The target was a DUF6252 family protein from Flavobacteriaceae. Its binding site was a surface of β-strands and adjoining loops, where tyrosines and small polar side chains mixed with several aspartates. The binder was a 63-residue minibinder.

Target sequence: MHKTLLLLLSSLFLFACCKSDDDIPTPDPNIPEIEKLPPATQTGANTVGCLVNGMAFLPSGLLPVGGNSNPYCGYYHDSFVLSFSIIKHENNTTAHGSESIAIYSSDTVLEQGGTYYLKDLDSSQTAAYKIVLSPSITYETNNEYTGELHITKLDKDNNIISGTFWFNAINEQGEVVEIREGRFDMVFDGWAG

Starting binder sequence: MIYYKAVKLTVKDKNGKEKKYIFLFRYNENGKKKFISFPLSEEELEILKKEYGITDDPEEVVQ

Computed backbone of the complex, before any changes:
């Protein structure tokens, strides 16, 4: 009887720990990876995450110079970009071993409730997973390894765009990465057409 | 001809506030362009310029 009440209190305590503003989320190695992802809200929370080959991928680390946020969302009439990175620094000076996911849409005015297919670089929508090293390793969607972008909210007055995504991507060596359970809820820069 | 350019883009929001970004663009056979990168730091730009064979200085664009 009392152990059941203590378990419920422990669950509530875990939710409270996820609200720290100063911290990169501290992963609990005992929780499932999907539970590490942000909720799929539609409020402009500036959250994004997905699973990369089953592992939680969330924006972390500081961009070096350039002043842009991580995650980043831009929407400029018929052009959209969503990007987010895990950024690592070597010797506390420059980014080293950064990993990034990006989703691009071009020549398309996105609509709330729309579903768009992520395909090759000449297609209107495409996605990539990139490990930025020297040399970098890039996995891209193409006409065989595809995915979807789904827009759940588009509020042009408040610059809020929210949605979900998944995709497969392939590198030059024929290795495939699987991106699953993608969700974002962003305030975008620019203006929707 | 397909080609790539680095672009320093200045964008104004509907309130007139300016923001500046560095992006890579791809131009397809028909001259249509699209973003092919997230906003880049100068260090990331130098890495990706080598990957795409870009030798020109970034083009300045105000939108």
């Amino acid at each position: 009887m009392h152990k059941t009440l203590l378990l419920l209190l422990s669950s509530l305590f875990l939710f409270a720990c996820c609200k720290s503003d100063d911290d990169i989320p501290t992963p609990d190695p005992n929780i499932p990876e999907i539970e590490k992802l942000p909720p799929a809200t539609q409020t402009g929370a500036n959250t994004v995450g997905c699973l990369v080959n089953g592992m939680a991928f969330l924006p972390s680390g500081l961009l070096p110079v350039g002043g842009n946020s991580n995650p980043y969302c831009g929407y400029y009439h018929d052009s959209f970009v969503l990007s987010f990175s895990i950024i690592k620094h070597e010797n506390n000076t420059t980014a080293h071993g950064s990993e990034s996911i990006a989703i691009y849409s071009s020549d398309t005015v996105l609509e709330q409730g729309g579903t768009y297919y992520l395909k090759d670089l000449d297609s209107s929508q495409t996605a990539a997973y990139k490990i930025v090293l020297s040399p970098s390793i890039t996995y891209e969607t193409n006409n065989e390894y595809t995915g979807e972008l789904h827009i759940t909210k588009l509020d042009k007055d408040n610059n809020i765009i929210s949605g979900t995504f998944w995709f497969n991507a392939i590198n030059e060596q024929g290795e495939v990465v699987e991106i699953r359970e993608g969700r974002f809820d962003m305030v975008f820069d620019g203006w929707a057409g | 001809m397909i080609y790539y350019k680095a672009v320093k883009l200045t964008v104004k929001d509907k309130n007139g506030k300016e923001k500046k970004y560095i992006f890579l663009f791809r131009y397809n056979e028909n001259g249509k362009k699209k973003f092919i990168s997230f906003p880049l730091s100068e260090e990331e730009l130098e890495i990706l310029k080598k990957e795409y064979g870009i030798t020109d200085d970034p083009e300045e664009v105000v939108q």

At the outset, the binder's Tyr21 and Phe23 lay against the target's Tyr72, and its Phe35 against target Val81 and Tyr104. Binder Lys19 and Arg26 formed salt bridges with target Asp189 and Asp122, respectively. All structures here were generated by a model, and every effect on binding was predicted from them, not measured. Each step edited the best binder so far, called the parent, and was compared with it.

Step 1 was E51K, a charge reversal in the binder's helix, where Glu51 hydrogen-bonded to target Ser136. Predicted binding was reduced, and the edit was dropped. The variant could not be placed reliably on the target. Lysine cannot accept a hydrogen bond as a carboxylate does, which may explain the loss.

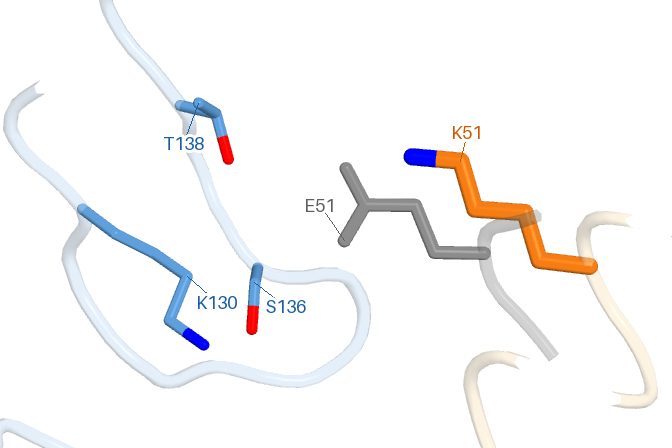
E51K near target Lys130, Ser136 and Thr138, with the old side chain gray, the new one orange and target residues blue. Dashes in these pictures mark polar contacts in a single prediction; the discussion ignores those that don't recur across predictions.

Step 2 combined Y21R/N28D/K33E/Q63R. Tyr21, in the binder's second strand, touched target Tyr72 and hydrogen-bonded to Asp189. Asn28 grazed target Asp122, while Lys33 and Gln63 had no lasting contacts. Predicted binding improved, and this variant became the parent. Arg21 stayed against Tyr72 and formed a salt bridge with Asp189, whereas the other new residues made no steady contact. Elsewhere, binder Lys12 gained a backbone hydrogen bond with target Gly190, and Lys32 reached target Asp107. Arginine plausibly suits this spot because its flat, charged end can lie against a ring while pairing with an acid, but its contribution was not isolated.

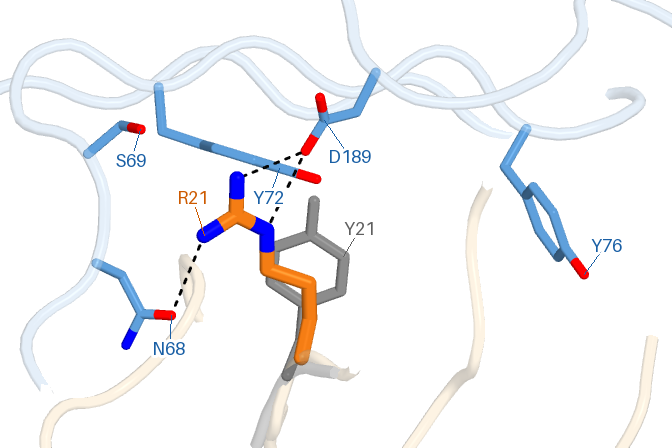
Y21R with target Asn68, Ser69, Tyr72, Tyr76 and Asp189.

Step 3 made K34R/I36T in the binder's third strand. Lys34 touched target Ser106 and hydrogen-bonded to the backbone of Leu121, Asp122 and Ser123, while the backbone of Ile36 bonded to target Tyr104. Predicted binding was essentially unchanged, so the parent stayed. Arg34 kept the bonds to that loop, as another positively charged donor might, and Thr36 only brushed Tyr104.

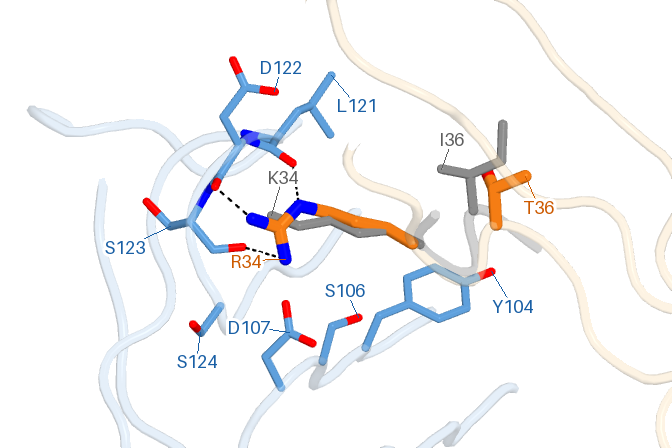
K34R/I36T beside target Tyr104, Ser106, Asp107 and the Leu121 to Ser124 loop.

In step 4, K32S shortened a third-strand lysine that formed a salt bridge with target Asp107. Predicted binding held about level, and the edit was not kept. Ser32 made no lasting contact, and binder Lys34 also lost its bonds to the target backbone. These polar links apparently added little, perhaps because water competes well for such groups.

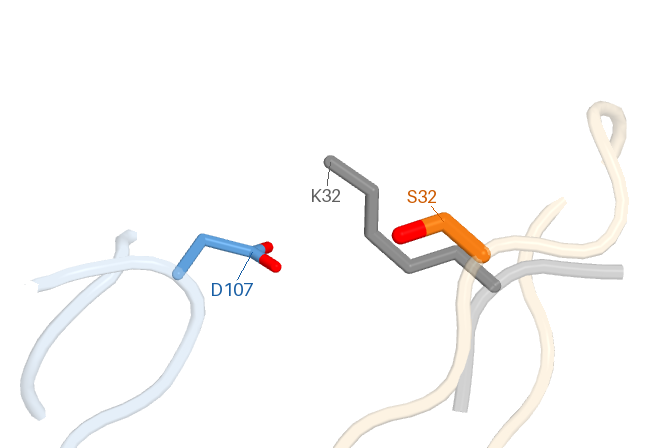
K32S and target Asp107.

Step 5 tried L40I in a binder loop, where the backbone of Leu40 hydrogen-bonded to target Asn68. The edit was expected neither to help nor to hurt, and Leu40 stayed. Ile40 had no steady partner and binder Phe23 lost touch with target Tyr72, but binder Thr10 gained a backbone bond with target Ala192. The gains and losses may have offset each other.

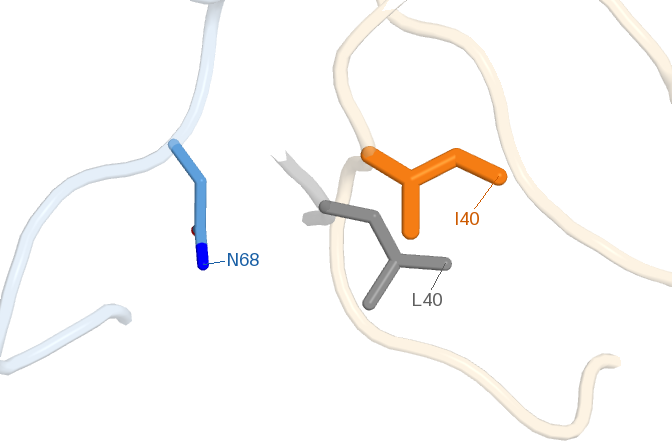
L40I next to target Asn68.

Step 6 paired P39V/R63N. Pro39, in the same loop, rested against target Asn68 and Tyr72, while the C-terminal Arg63 had no regular contact. Predicted binding was reduced, and both edits were discarded. No dependable bound arrangement emerged. Proline restricts the backbone and may have held the loop in shape, although the effects of the two edits could not be separated.

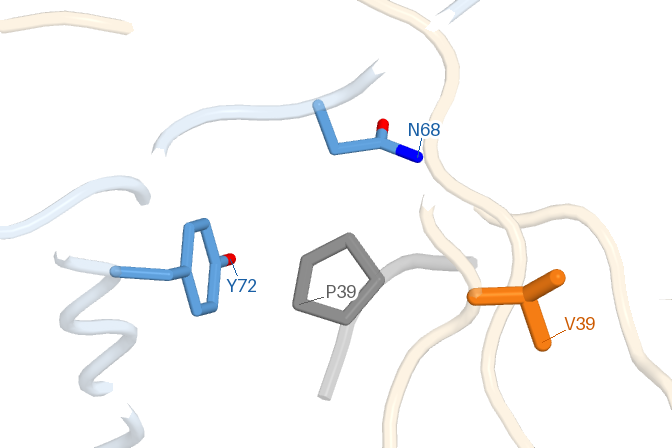
P39V superimposed on the parent's pose, with target Asn68 and Tyr72.

Step 7 introduced F23K/F38L/E43K/R63K. The binder's Phe23 lay against target Tyr72, and its loop residue Phe38 against Ser83 and Ser100. Glu43, in the helix, touched target Thr93 and Thr94 and bonded to the backbone of Thr94 and Ala95. Arg63 had no steady partner. The set was expected to hurt binding badly and was rejected. The model found no convincing placement for it. Losing both aromatic rings probably removed useful packing surface, though the charge reversal at position 43 could also have contributed.

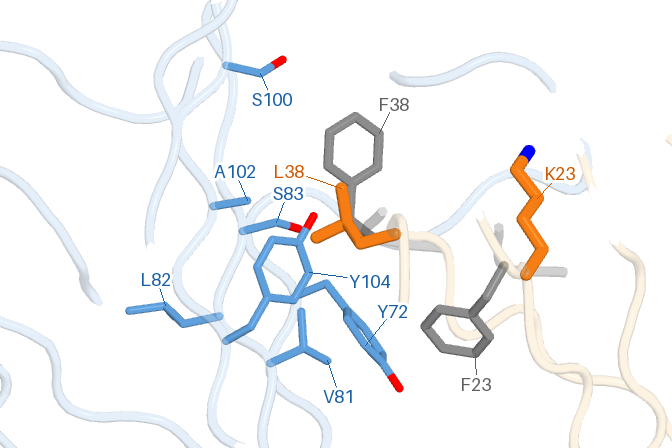
F38L and F23K near target Tyr72, Val81, Ser83, Ser100 and Tyr104.

Step 8 made I36M/S41I/L48P/K50F. Ile36 had its backbone bond to target Tyr104, and the loop residue Ser41 grazed target Asn68. In the helix, Leu48 lightly touched target Lys130 and Ser136, and Lys50 made no lasting contact. Predicted binding fell sharply, leaving the parent in place. The variant's position on the target was uncertain. Proline lacks the amide hydrogen that a helix needs, making L48P a reasonable suspect, but no edit was tested alone.

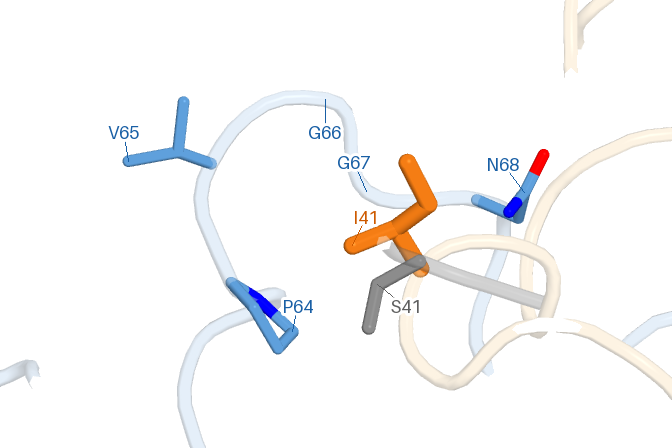
S41I overlaid on the parent's pose, beside target Pro64 to Asn68.

Step 9, K34A/E43D, shortened the lysine bonded to the target's Leu121 to Ser123 backbone and the glutamate bonded to its Thr94 and Ala95 backbone. Predicted binding was about the same, and neither edit was carried forward. Ala34 merely skimmed Leu121, as Asp43 did Ala95, while binder Phe23 gained contact with target Val81 and Arg26 with Leu121. The lost hydrogen bonds thus seemed replaceable in this parent.

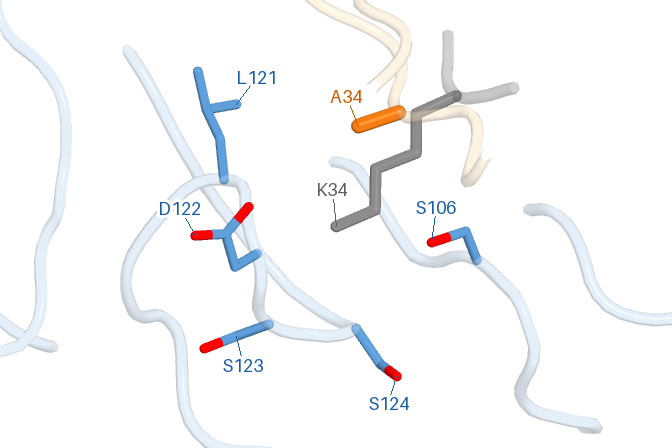
K34A beside target Ser106 and Leu121 to Ser124.

Step 10 was E18L, at a second-strand position with no steady target contact. The edit was expected to help, and it joined the parent. Leu18 settled against Ala192 near the target's C-terminus. A nonpolar side chain suits alanine's methyl group better than a carboxylate does, so the edit probably extended the hydrophobic contact area.

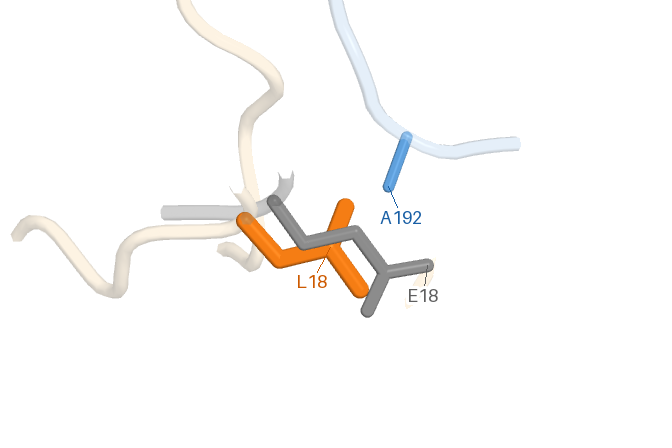
E18L and target Ala192.

Step 11 made A6V/V62I, in the binder's first and fourth strands. Neither original residue touched the target consistently. Predicted binding improved greatly, and both edits were adopted. Val6 still made no steady contact, and Ile62 only brushed target Ala192 and Gly193. Elsewhere, binder Lys14 reached target Asn159 and the backbone of Ile22 bonded to target Asn68, while Lys34 lost some contacts. These changes hardly explained so large a gain. The bulkier residues may have firmed up the binder's own sheet.

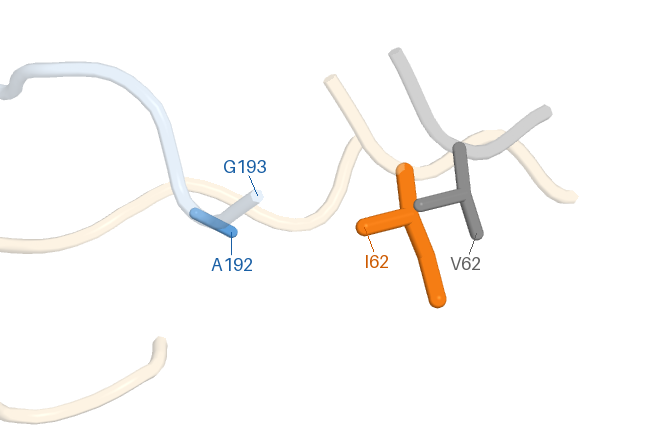
V62I near target Ala192 and Gly193.

In step 12, I36V removed one carbon from a third-strand residue that now just grazed target Lys130. Predicted binding was greatly reduced, so Ile36 stayed. The binder shifted, leaving Val36 in light contact with target Tyr104 and Leu121. Binder Leu18 lost target Ala192, and Ile22 lost its bond to Asn68. Position 36 may help set how the binder sits, but since threonine was tolerated in step 3, any such sensitivity seemed to depend on the surrounding sequence.

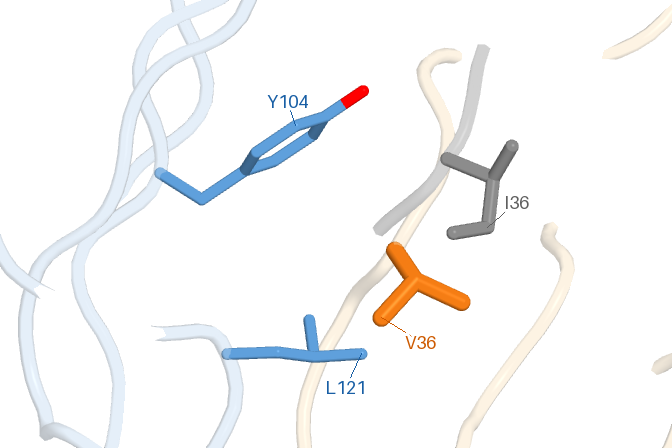
I36V with target Tyr104 and Leu121.

Step 13 was R21T/F38T. Arg21 touched target Tyr72 and paired with Asp189, while Phe38 nestled among target Asn68, Ser69, Tyr72 and Ser83. The pair was expected to hurt considerably and was not kept. Both threonines still touched Tyr72, but the salt bridge and the ring's other contacts were gone. Threonine was probably too short for either role, though the cost of each edit remained unknown.

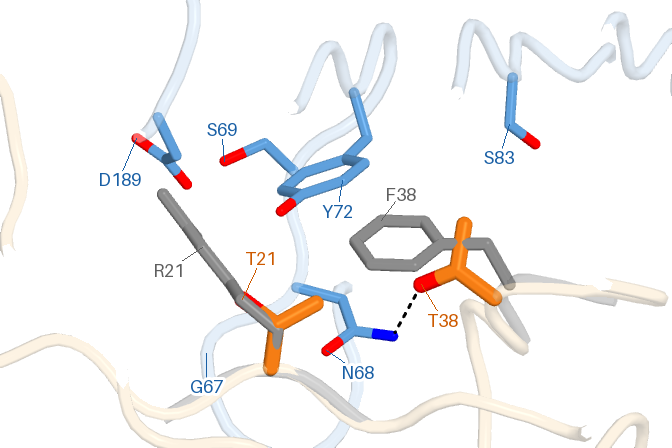
F38T and R21T among target Asn68, Ser69, Tyr72, Ser83 and Asp189.

Step 14 combined L18E/F23A/K34I/E43D. Leu18 touched target Ala192, and Phe23 touched Tyr72 and Val81. Lys34 lay against target Tyr104 and Asp122, bonding to Ser106 and the Ser123 backbone, while Glu43 now bonded to target His96. Predicted binding dropped steeply, and the parent was retained. Glu18 scarcely reached Ala192, and Ala23 made no lasting contact. Ile34 touched Tyr104 and Leu121 without the hydrogen bonds, whereas Asp43 kept its bond to His96. Lost nonpolar contact was a likely cause, since L18E undid an earlier gain and positions 34 and 43 had tolerated shortening before.

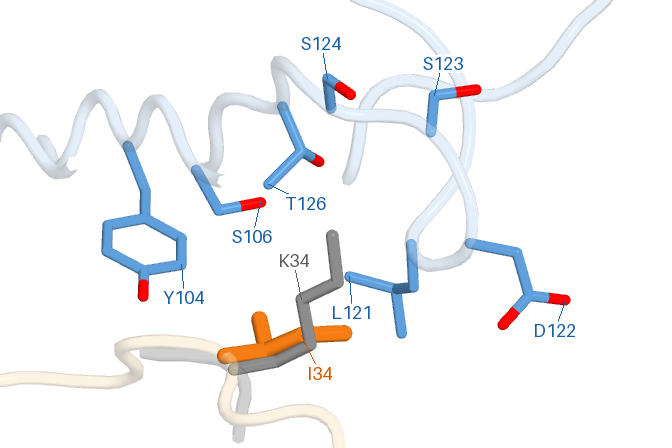
K34I beside target Tyr104, Ser106 and Leu121 to Ser124.

Step 15 tried L48F in the helix, where Leu48 now sat against target Val132. This edit was expected to hurt a great deal, and it was dropped. Phe48 touched target Lys130 instead. Binder Ile22 lost its backbone bond to target Asn68, and Glu33 and Lys34 lost their contacts with Tyr104. The rigid ring may have fitted poorly in leucine's place and disturbed the wider interface.

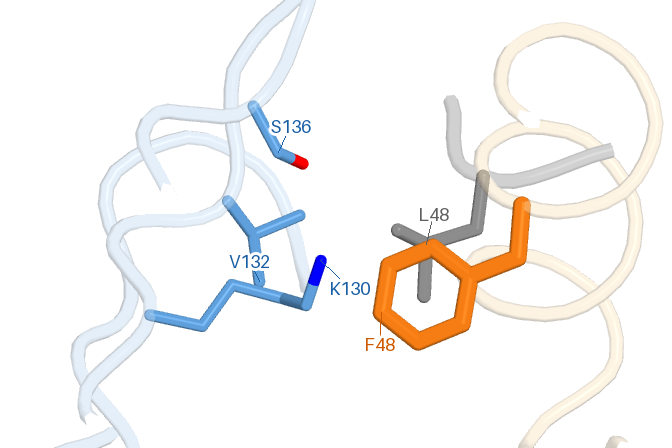
L48F with target Lys130, Val132 and Ser136.

Step 16 paired R26E/L40H. Arg26, in the second strand, touched target Leu121 and formed a salt bridge with Asp122. Leu40 lay among target Pro64, Asn68, Asn70 and Ile87. Predicted binding hardly changed, so the parent stayed. Glu26 had no steady partner, but His40 hydrogen-bonded to target Ser83 and to the backbone of Ser69 and Phe84, and also touched Asn70, Ser85 and Ile87. Either histidine's polar ring made up for the lost salt bridge, or neither change mattered much.

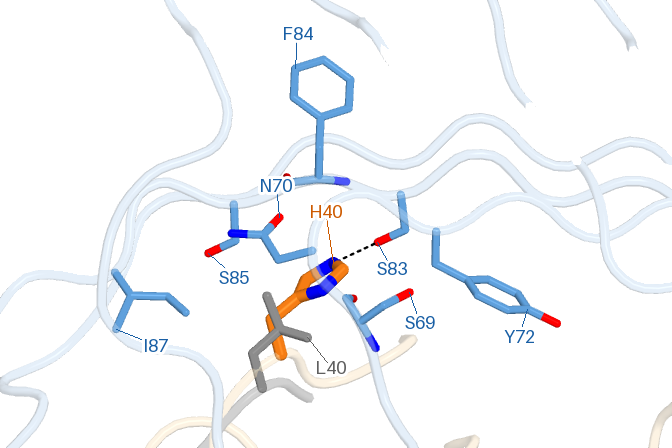
L40H among target Ser69, Asn70, Ser83, Phe84, Ser85 and Ile87.

Step 17 made R26F alone, again replacing the arginine that met target Leu121 and Asp122. Predicted binding was much reduced, and Arg26 was kept. No trustworthy complex was obtained. Because glutamate had been tolerated here alongside His40, the missing salt bridge may not have been the whole cause. A bulky nonpolar ring may also have been unsuitable beside Asp122.

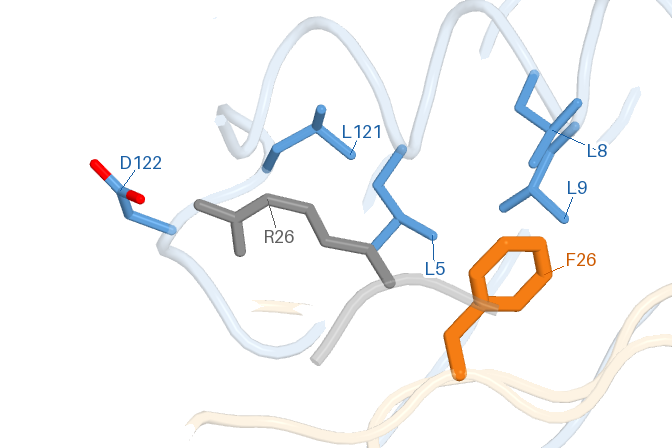
R26F with target Leu5, Leu8, Leu9, Leu121 and Asp122.

Step 18, E43Q, neutralized the helix glutamate that touched and hydrogen-bonded to target His96. Predicted binding was effectively unchanged, and the edit was left out. Gln43 stayed against His96 without the hydrogen bond, suggesting that neither this bond nor the negative charge was essential.

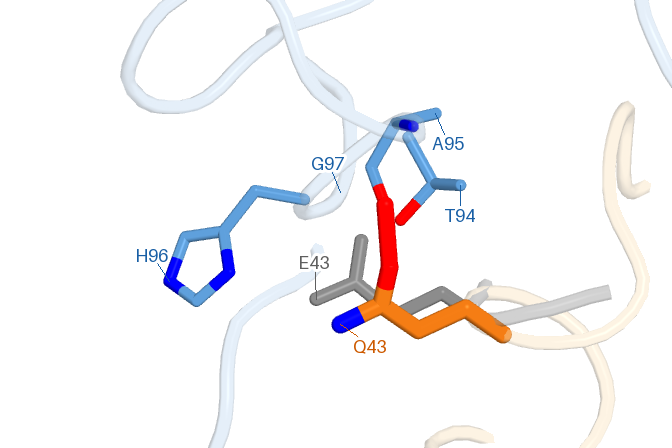
E43Q beside target Thr94, Ala95, His96 and Gly97.

The best design came from step 11 and carried A6V/E18L/Y21R/N28D/K33E/V62I/Q63R. Its predicted binding was far better than that of the start, and its interface was modelled with confidence.

Final binder sequence: MIYYKVVKLTVKDKNGKLKKRIFLFRYDENGKEKFISFPLSEEELEILKKEYGITDDPEEVIR

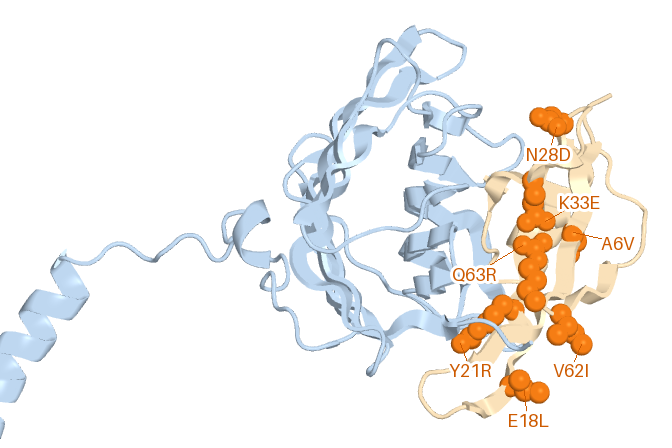
The whole final complex, with the target pale blue, the binder pale orange and the side chains that differ from the start as orange spheres.

For this target, the predictions favored broad nonpolar contact supported by well-placed charges. The binder's Phe23, Phe35 and Phe38 covered the strand surface around target Tyr72, Val81, Ser83 and Tyr104, and Arg21 bridged Tyr72 and Asp189. Leucine suited position 18 opposite target Ala192 and position 48 opposite Val132. The models also favored Val6 and Ile62 together, Ile36, Arg26 beside target Asp122, and Glu51 beside target Ser136. Binder positions 32, 34, 40 and 43 were more forgiving, at least for the conservative or polar replacements and the shortening seen in the neutral steps.

The single edits to avoid, by these predictions, were phenylalanine at 26 or 48, valine at 36 and lysine at 51. Replacing Phe23, Phe38 or Pro39, shortening Arg21 and putting proline in the helix were also disfavored, although that evidence came only from combined edits.